# Shaping a minibinder against a Roadblock/LAMTOR2 protein

The starting design is an 88-residue minibinder that lays its first helix across a helical face of the target, a Roadblock/LAMTOR2 domain-containing protein from Neptunomonas. Its first strand pairs with a target strand.

Target sequence: MSQILTKLDKLSGSECSVLFSGTKPIASSFPKDKLLYLKLGHQAFTLIFKQATKTNPDYDEAHIQIGHYRLMCYRVNDTSLFIALLPERSEIHKAQRVLRESRPLFIKMIAKLTQASDKLKPAN

Starting design: MEEEDLRRLAEIVEKLRRGEPANVEIPRGEIEDLEEAVRLAEEEFRRLRERSKGRRLPSKAGLRRDEDGKYYIFLTLSPAPLSFEREV

The two are predicted to dock like this:
Amino acid sequence: MSQILTKLDKLSGSECSVLFSGTKPIASSFPKDKLLYLKLGHQAFTLIFKQATKTNPDYDEAHIQIGHYRLMCYRVNDTSLFIALLPERSEIHKAQRVLRESRPLFIKMIAKLTQASDKLKPAN
Amino acid sequence: MEEEDLRRLAEIVEKLRRGEPANVEIPRGEIEDLEEAVRLAEEEFRRLRERSKGRRLPSKAGLRRDEDGKYYIFLTLSPAPLSFEREV
């Protein structure tokens, strides 16, 4: 799964990225020295979309510019976020297109990884 | 070296928790034509004003030109009063 994100990073120009299902990072290419960006970014974007979707439930993208990096977040569904750490000089529109076109991939990744988790739980 | 970036990000998280102004962008659309971009930004601002009654976010709409010369509309999350901003 992380190899998929590594390929996506090359296409989008991101340095690293992560796919969350709820609070769980189910796939990540973030190195150890960038984990604070991952943690704080997830907290920020969770709060952002909690507020923004009250205004318009269709809002699905948010950015934070923080000096040398831009955090770009795409809301895949109500409980899932994709977050990319982009260097300052990244081609932002290219990254936006790549990430939006990858929505079907993110949905498939989430389904695979949550199906595996659900198989470990008792049947209803 | 990256300590200032992380401090700014942590500050944004705390502002969002407290409902205080934070500089966060919510891009809306990718537009090549300036006149169309202006019309769409004004439409987004009108929608913000209509939908933001009794709500705090988003509070600002504007227009930004990227490195490719394309335009996109951005929205800023803030408890401040609604405003329109052009950055082109």

Every structure here, and every gain, loss or tie, is computed rather than measured. Mutations are always in the binder. Each trial is compared with the reference, the best design so far, beginning with the starting design.

## The loop and the strand pairing

Trial 1. What does the loop mutation R56F do?

Prediction: It is expected to enhance affinity, and becomes the reference. R56 has no stable partner, whereas F56 rests against target Q51. The ring plausibly buries more surface than the flexible, charged arginine.

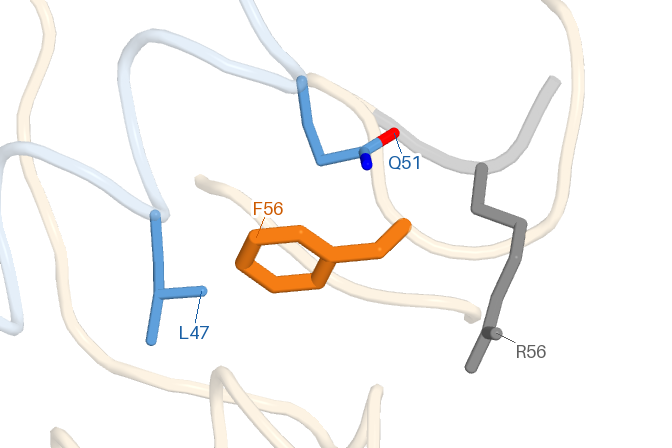
R56F near target L47 and Q51, with the old side chain gray, the new one orange and target residues blue. Dashes in these pictures mark polar contacts in a single prediction; the text follows the consensus of the predictions, so the two can differ.

Trial 2. How does P58T, in the same loop, fare?

Prediction: The mutation is computed to be unfavorable and is dropped. P58 nestles against target A52 and Y59, while threonine holds neither. Proline probably supplies both a nonpolar surface and loop stiffness.

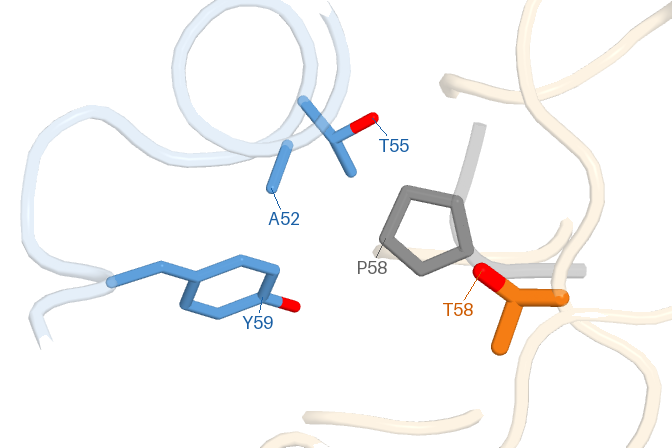
P58T with target A52, T55 and Y59.

Trial 3. What follows from D5P/V24I/L75R, in helix 1, strand 1 and strand 3 respectively?

Prediction: This variant is inferior by the score. P5 gains contact with target I66 and Y69 but gives up the hydrogen bond to target H68's backbone. I24 reaches target I64, and R75 hydrogen-bonds to target Y59, while binder L9 loses target I64. Proline may strain the helix, though no mutation is isolated.

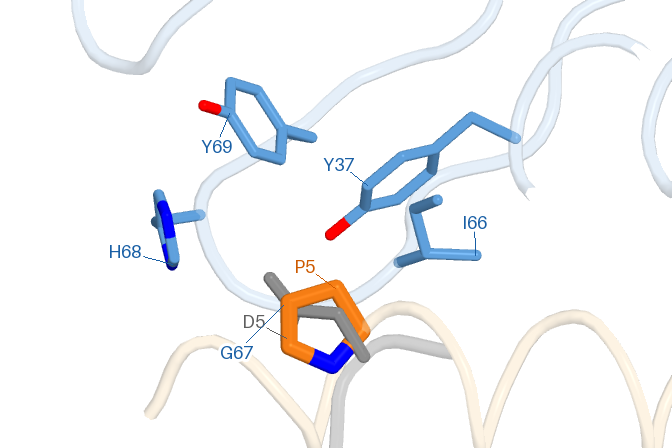
D5P with target Y37, I66, H68 and Y69.

Trial 4. What about P27I/D66G/E67D, in strand 1, strand 2 and the following loop?

Prediction: Binding is predicted to strengthen greatly, and all three mutations enter the reference. I27 keeps proline's contacts with target E61 and H63 and adds backbone hydrogen bonds to target D60 and E61. D67 takes over contact with target H93 from position 66, while binder F56 leaves target Q51. Proline lacks a backbone NH, so better strand pairing is a likely explanation, although the credit belongs to the set.

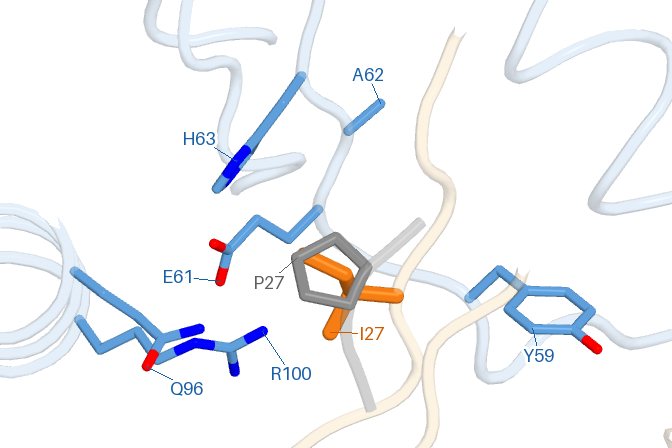
P27I with target Y59, E61, A62 and H63.

## Helix 1 and the neighboring strand

Trial 5. What happens with V13W/L16N in helix 1, plus D67L in the loop?

Prediction: The set is computed to be strongly unfavorable, and no reliable pose emerges. In the reference, V13 meets target L40, Q43 and A44, L16 meets target A44, L47 and I48, and D67 touches target H93. Bulky tryptophan and polar asparagine may both fit the largely nonpolar helical face poorly.

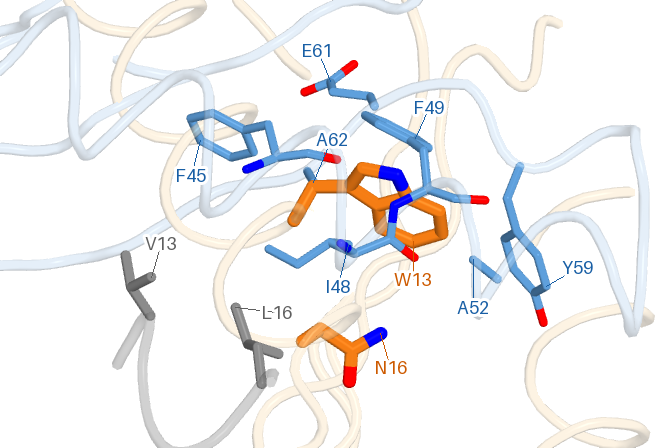
V13W and L16N, with the variant laid onto the earlier design's pose, near target F45, I48, F49 and Y59.

Trial 6. Does reversing a charge in helix 1 with D5R matter?

Prediction: Affinity is expected to stay about the same, so D5 remains. Arginine trades the hydrogen bond to target H68's backbone for one to target Y37, and extends over target I66, G67 and Y69. The exchanges apparently cancel.

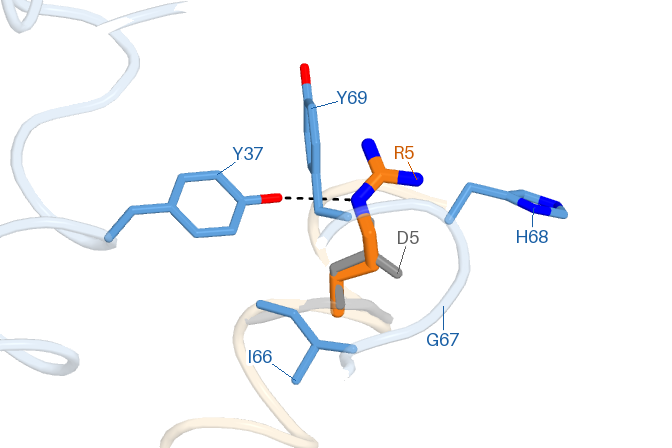
D5R with target Y37, I66, G67, H68 and Y69.

Trial 7. How does strand 1 respond to V24H/I27V/R28F?

Prediction: The score is essentially level, and the reference stands. H24 keeps target I48 but loses I64, V27 pairs with target E61 but no longer D60, and F28 keeps target Y59 while forfeiting the salt bridge to D58. New contacts elsewhere, including binder F56 with target Q51, may compensate.

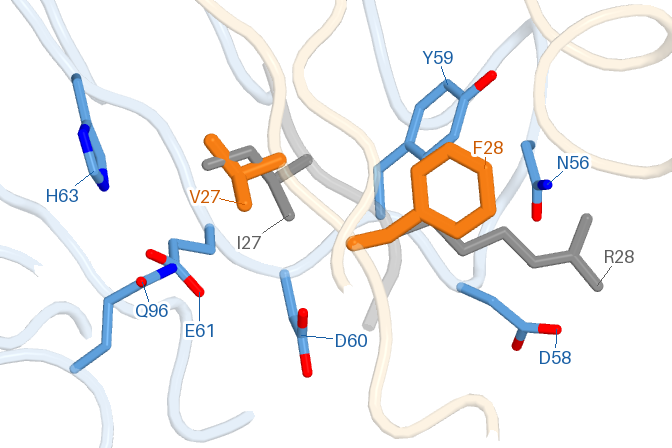
I27V and R28F with target D58, Y59, D60, E61 and H63.

Trial 8. What comes of I27V/F45Y/D67R, in strand 1, helix 2 and the loop?

Prediction: The combination is expected to reduce affinity. V27 loses target D60 and H63, and position 45 has no steady partner before or after. R67 leaves target H93 for a salt bridge with target E91. Since I27V also appears in the neutral trial 7, suspicion falls more on the other mutations.

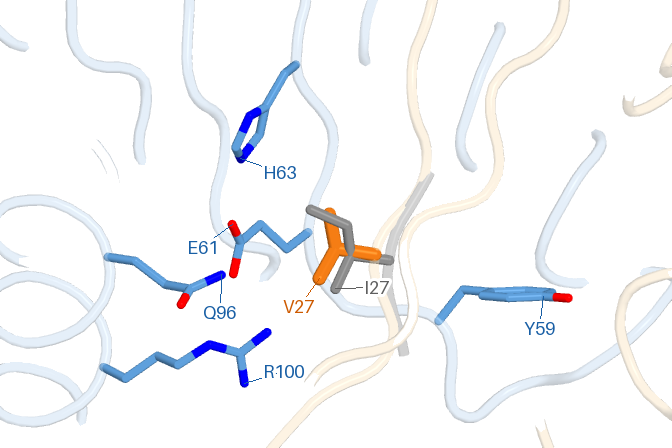
I27V with target Y59, E61 and H63.

Trial 9. What is the effect of L9A/L16N in helix 1, with N23L in the next loop?

Prediction: Binding is predicted to weaken sharply, with no dependable placement of the binder. The reference's L9 sits among target Y37, L40, I64, I66 and L71, a pocket alanine is probably too small to fill. N23 only grazes target I64. L16N again removes a leucine from the nonpolar face, though it is never tested alone.

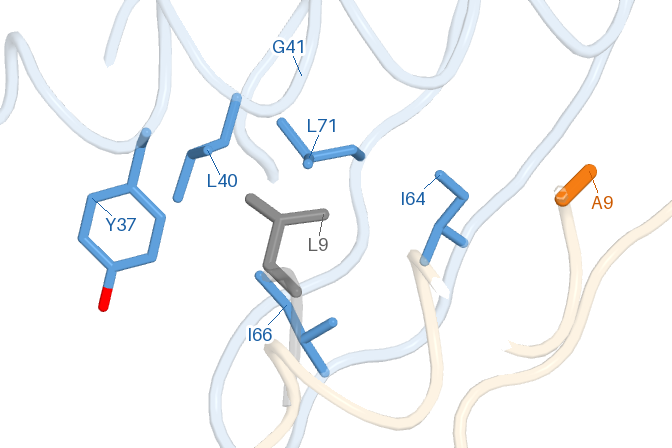
L9A, with the variant laid onto the earlier design's pose, among target Y37, L40, I64, I66 and L71.

## The charged rim and the helical face

Trial 10. Does lengthening the loop's acidic side chain with D67E make a difference?

Prediction: The mutation is computed to be neutral, and D67 stays. Glutamate keeps target H93 and adds a salt bridge to target R97, perhaps too exposed to help. This reversal suggests that trial 4 owes its gain mainly to P27I, D66G or both.

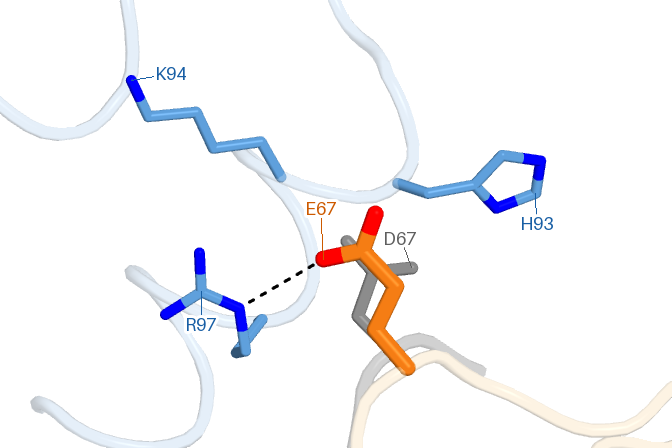
D67E with target H93, K94 and R97.

Trial 11. And D67R on its own?

Prediction: Arginine is inferior by the score. It loses target H93 and finds no steady replacement. Nearby target K94 and R97 are positive, which plausibly explains why either acid does better here. The same mutation may contribute to the decline in trial 8.

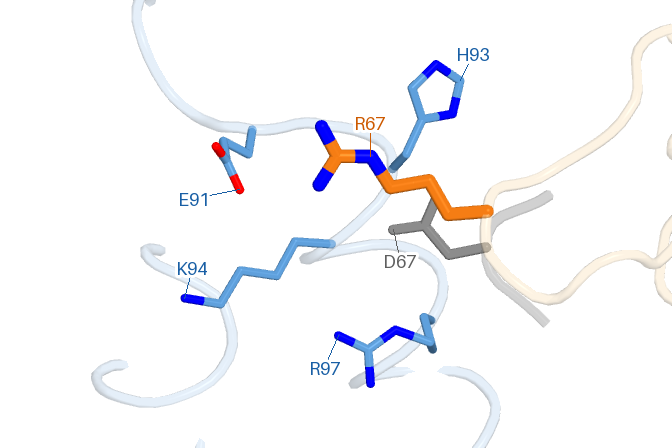
D67R with target E91, H93, K94 and R97.

Trial 12. What do R17H/E25Q/E30D, in helix 1 and strand 1, achieve?

Prediction: Little change in affinity is expected, and none is kept. H17 exchanges a hydrogen bond with target Q43 for contact with target L47. Q25 loses the salt bridge to target R70 but preserves backbone pairing with H63. D30, like E30, forms a salt bridge to target R100. The lost polar links seem dispensable in this combination.

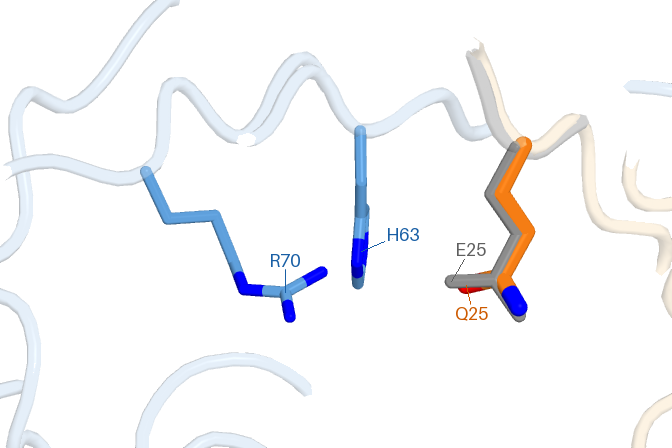
E25Q with target H63 and R70.

Trial 13. How does D5S/A10I in helix 1 fare alongside E30L in strand 1?

Prediction: A large drop in affinity is expected, and the binder's pose becomes uncertain. In the reference, D5 hydrogen-bonds to target H68, A10 just brushes target L40, and E30 pairs with target R100. Leucine cannot make that salt bridge, and isoleucine may crowd the helix, but the cause is unresolved.

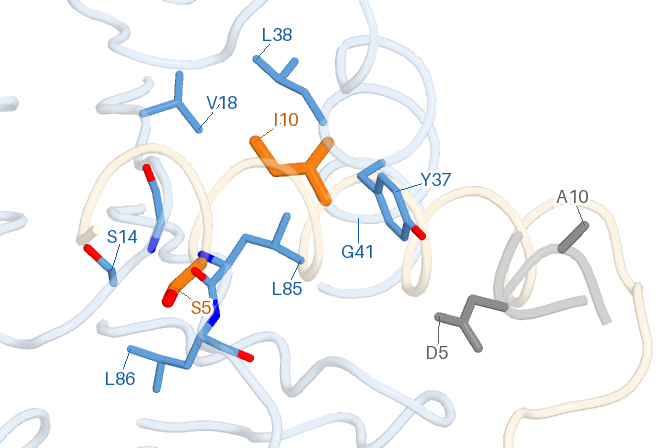
D5S and A10I, with the variant laid onto the earlier design's pose, near target Y37, L38 and G41.

Trial 14. What results from R28E/E30I in strand 1, with the loop mutation R51Y?

Prediction: This variant is far inferior by the score. Salt bridges to target D58 and R100 disappear, as does binder I27's backbone bond to target D60. E28 hydrogen-bonds to target Y59, and Y51 settles against target T55. Since trial 7 tolerates losing the D58 bridge, likelier causes are placing an acid beside target D58 and D60, or removing the acid at 30.

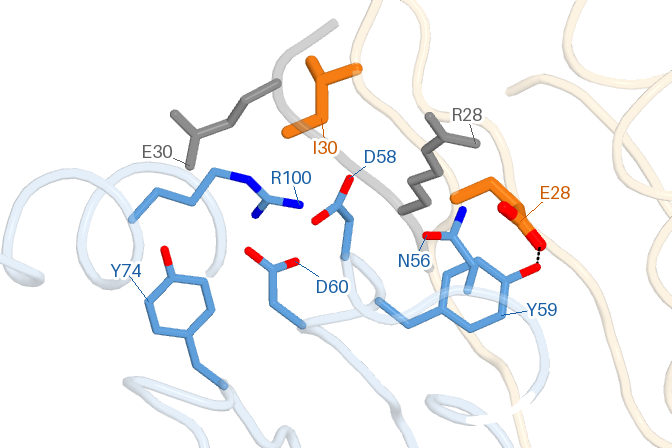
R28E and E30I with target D58, Y59, D60 and R100.

Trial 15. What about L6I/L16Y in helix 1, plus Y72Q in strand 3?

Prediction: These mutations are predicted to weaken binding. I6 keeps target L36 and Y37, but Y16 loses target A44, and binder V13 slips off target L40. Q72 hydrogen-bonds to target Q96 while giving up R100. The ring at 16 may disturb how the helix seats.

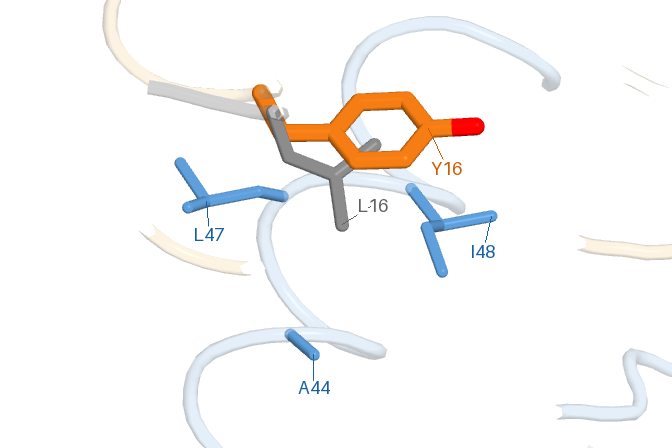
L16Y with target A44, L47 and I48.

Trial 16. How does L6M/N23I/E44F, in helix 1, the next loop and helix 2, compare?

Prediction: It is computed to be highly unfavorable. M6 retains target L36 and Y37, and I23 still only skims target I64. F44 replaces a hydrogen bond to target Y59 with nonpolar contact to T55 and Y59, while binder D67 loses target H93. These shifts do not clearly explain so large a decline.

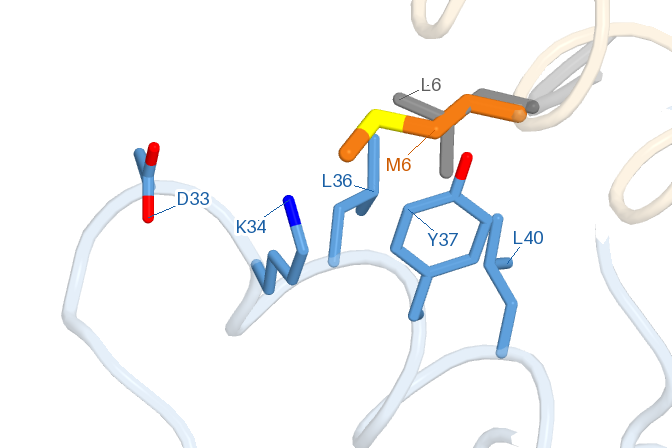
L6M with target L36, Y37 and L40.

## The periphery and the side-chain packing

Trial 17. What do N23D/A61V/R65E, in a loop and strand 2, bring?

Prediction: The variant is superior by the score and becomes the reference. D23 lightly touches target H63, I64 and Q65, while positions 61 and 65 have no steady partner before or after. Elsewhere, binder R17 gains target L47 and binder F56 regains target Q51. The benefit may be indirect, through the binder's fold or charge.

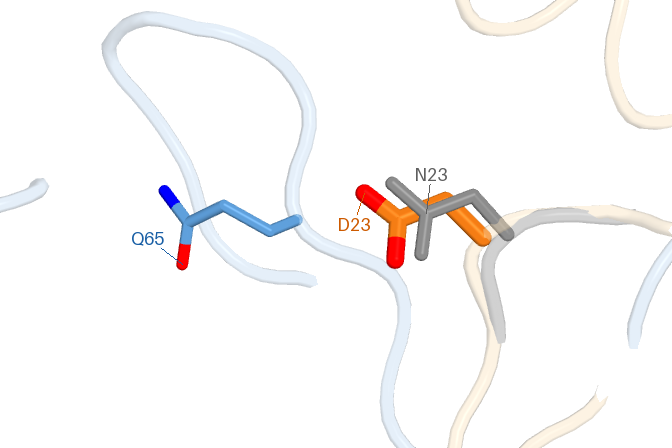
N23D beside target Q65.

Trial 18. What happens when helix 1 takes E2H/D5E/L6Y?

Prediction: Binding is predicted to be about unchanged, so the reference is retained. H2 swaps a salt bridge with target K34 for a hydrogen bond to target Y37. E5 loses its hydrogen bonds to target H68, while Y6 keeps target L36 and Y37 and bonds to target D33's backbone. This end of the helix seems to accept alternative polar arrangements.

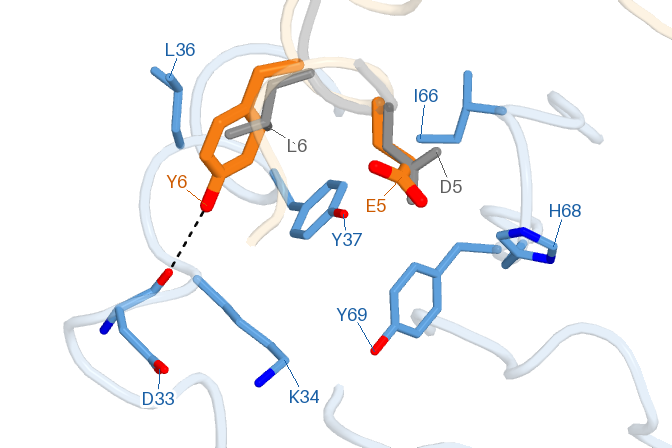
D5E and L6Y with target D33, L36, Y37 and H68.

Trial 19. What is the effect of L16F/I27M/L75F, in helix 1, strand 1 and strand 3?

Prediction: Affinity is expected to fall steeply, and the set is dropped. M27 preserves the strand pairing and F75 still meets target Y59, but F16 loses target A44, as Y16 does in trial 15. A poor fit for rings at 16 is plausible, though unproven.

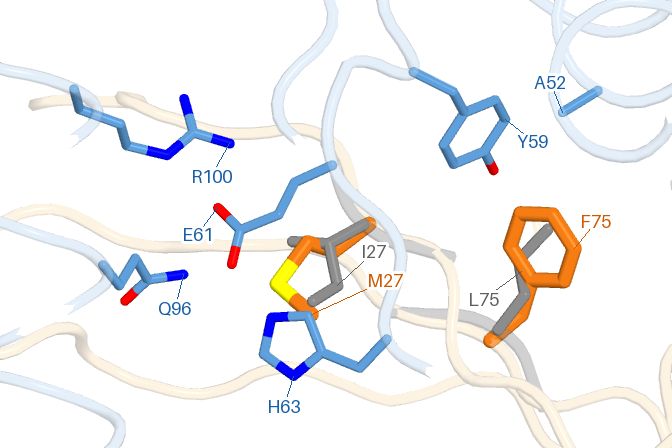
I27M and L75F with target Y59, E61 and H63.

## The whole interface

The best design comes from trial 17 and carries N23D/P27I/R56F/A61V/R65E/D66G/E67D. It is far superior to the starting design by the score, and its interface is predicted with confidence.

Final design: MEEEDLRRLAEIVEKLRRGEPADVEIIRGEIEDLEEAVRLAEEEFRRLRERSKGRFLPSKVGLREGDDGKYYIFLTLSPAPLSFEREV

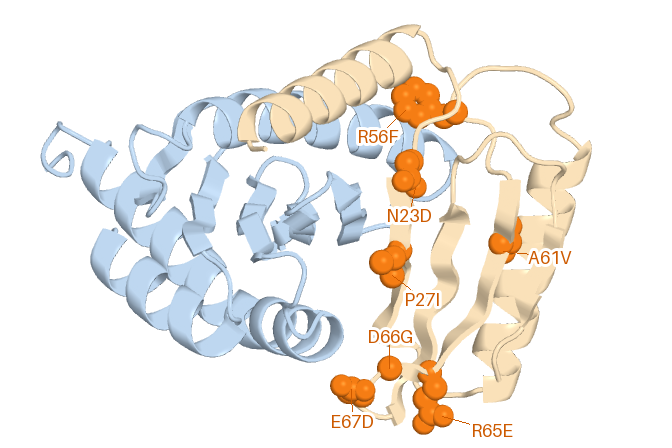
The final complex, with the target pale blue, the binder pale orange and side chains that differ from the start as orange spheres.

The predictions favor aliphatic side chains at binder L9, V13 and L16, covering target Y37, L40, A44, L47, I48 and I64. Every variant altering them fares worse, though always with other mutations present. They also favor a residue at 27 that can pair its backbone with target D60 and E61, as isoleucine does, along with phenylalanine at 56 and proline at 58 in the loop.

Around the rim, the predictions favor acids at binder 30, facing target R100, and at 67, near target H93 and R97. Binder positions 2, 5 and 6 appear more forgiving. They argue against arginine at 67 and, more tentatively, against proline at 5 or 27, shrinking L9, enlarging V13, polar or aromatic residues at 16, and an acid at 28.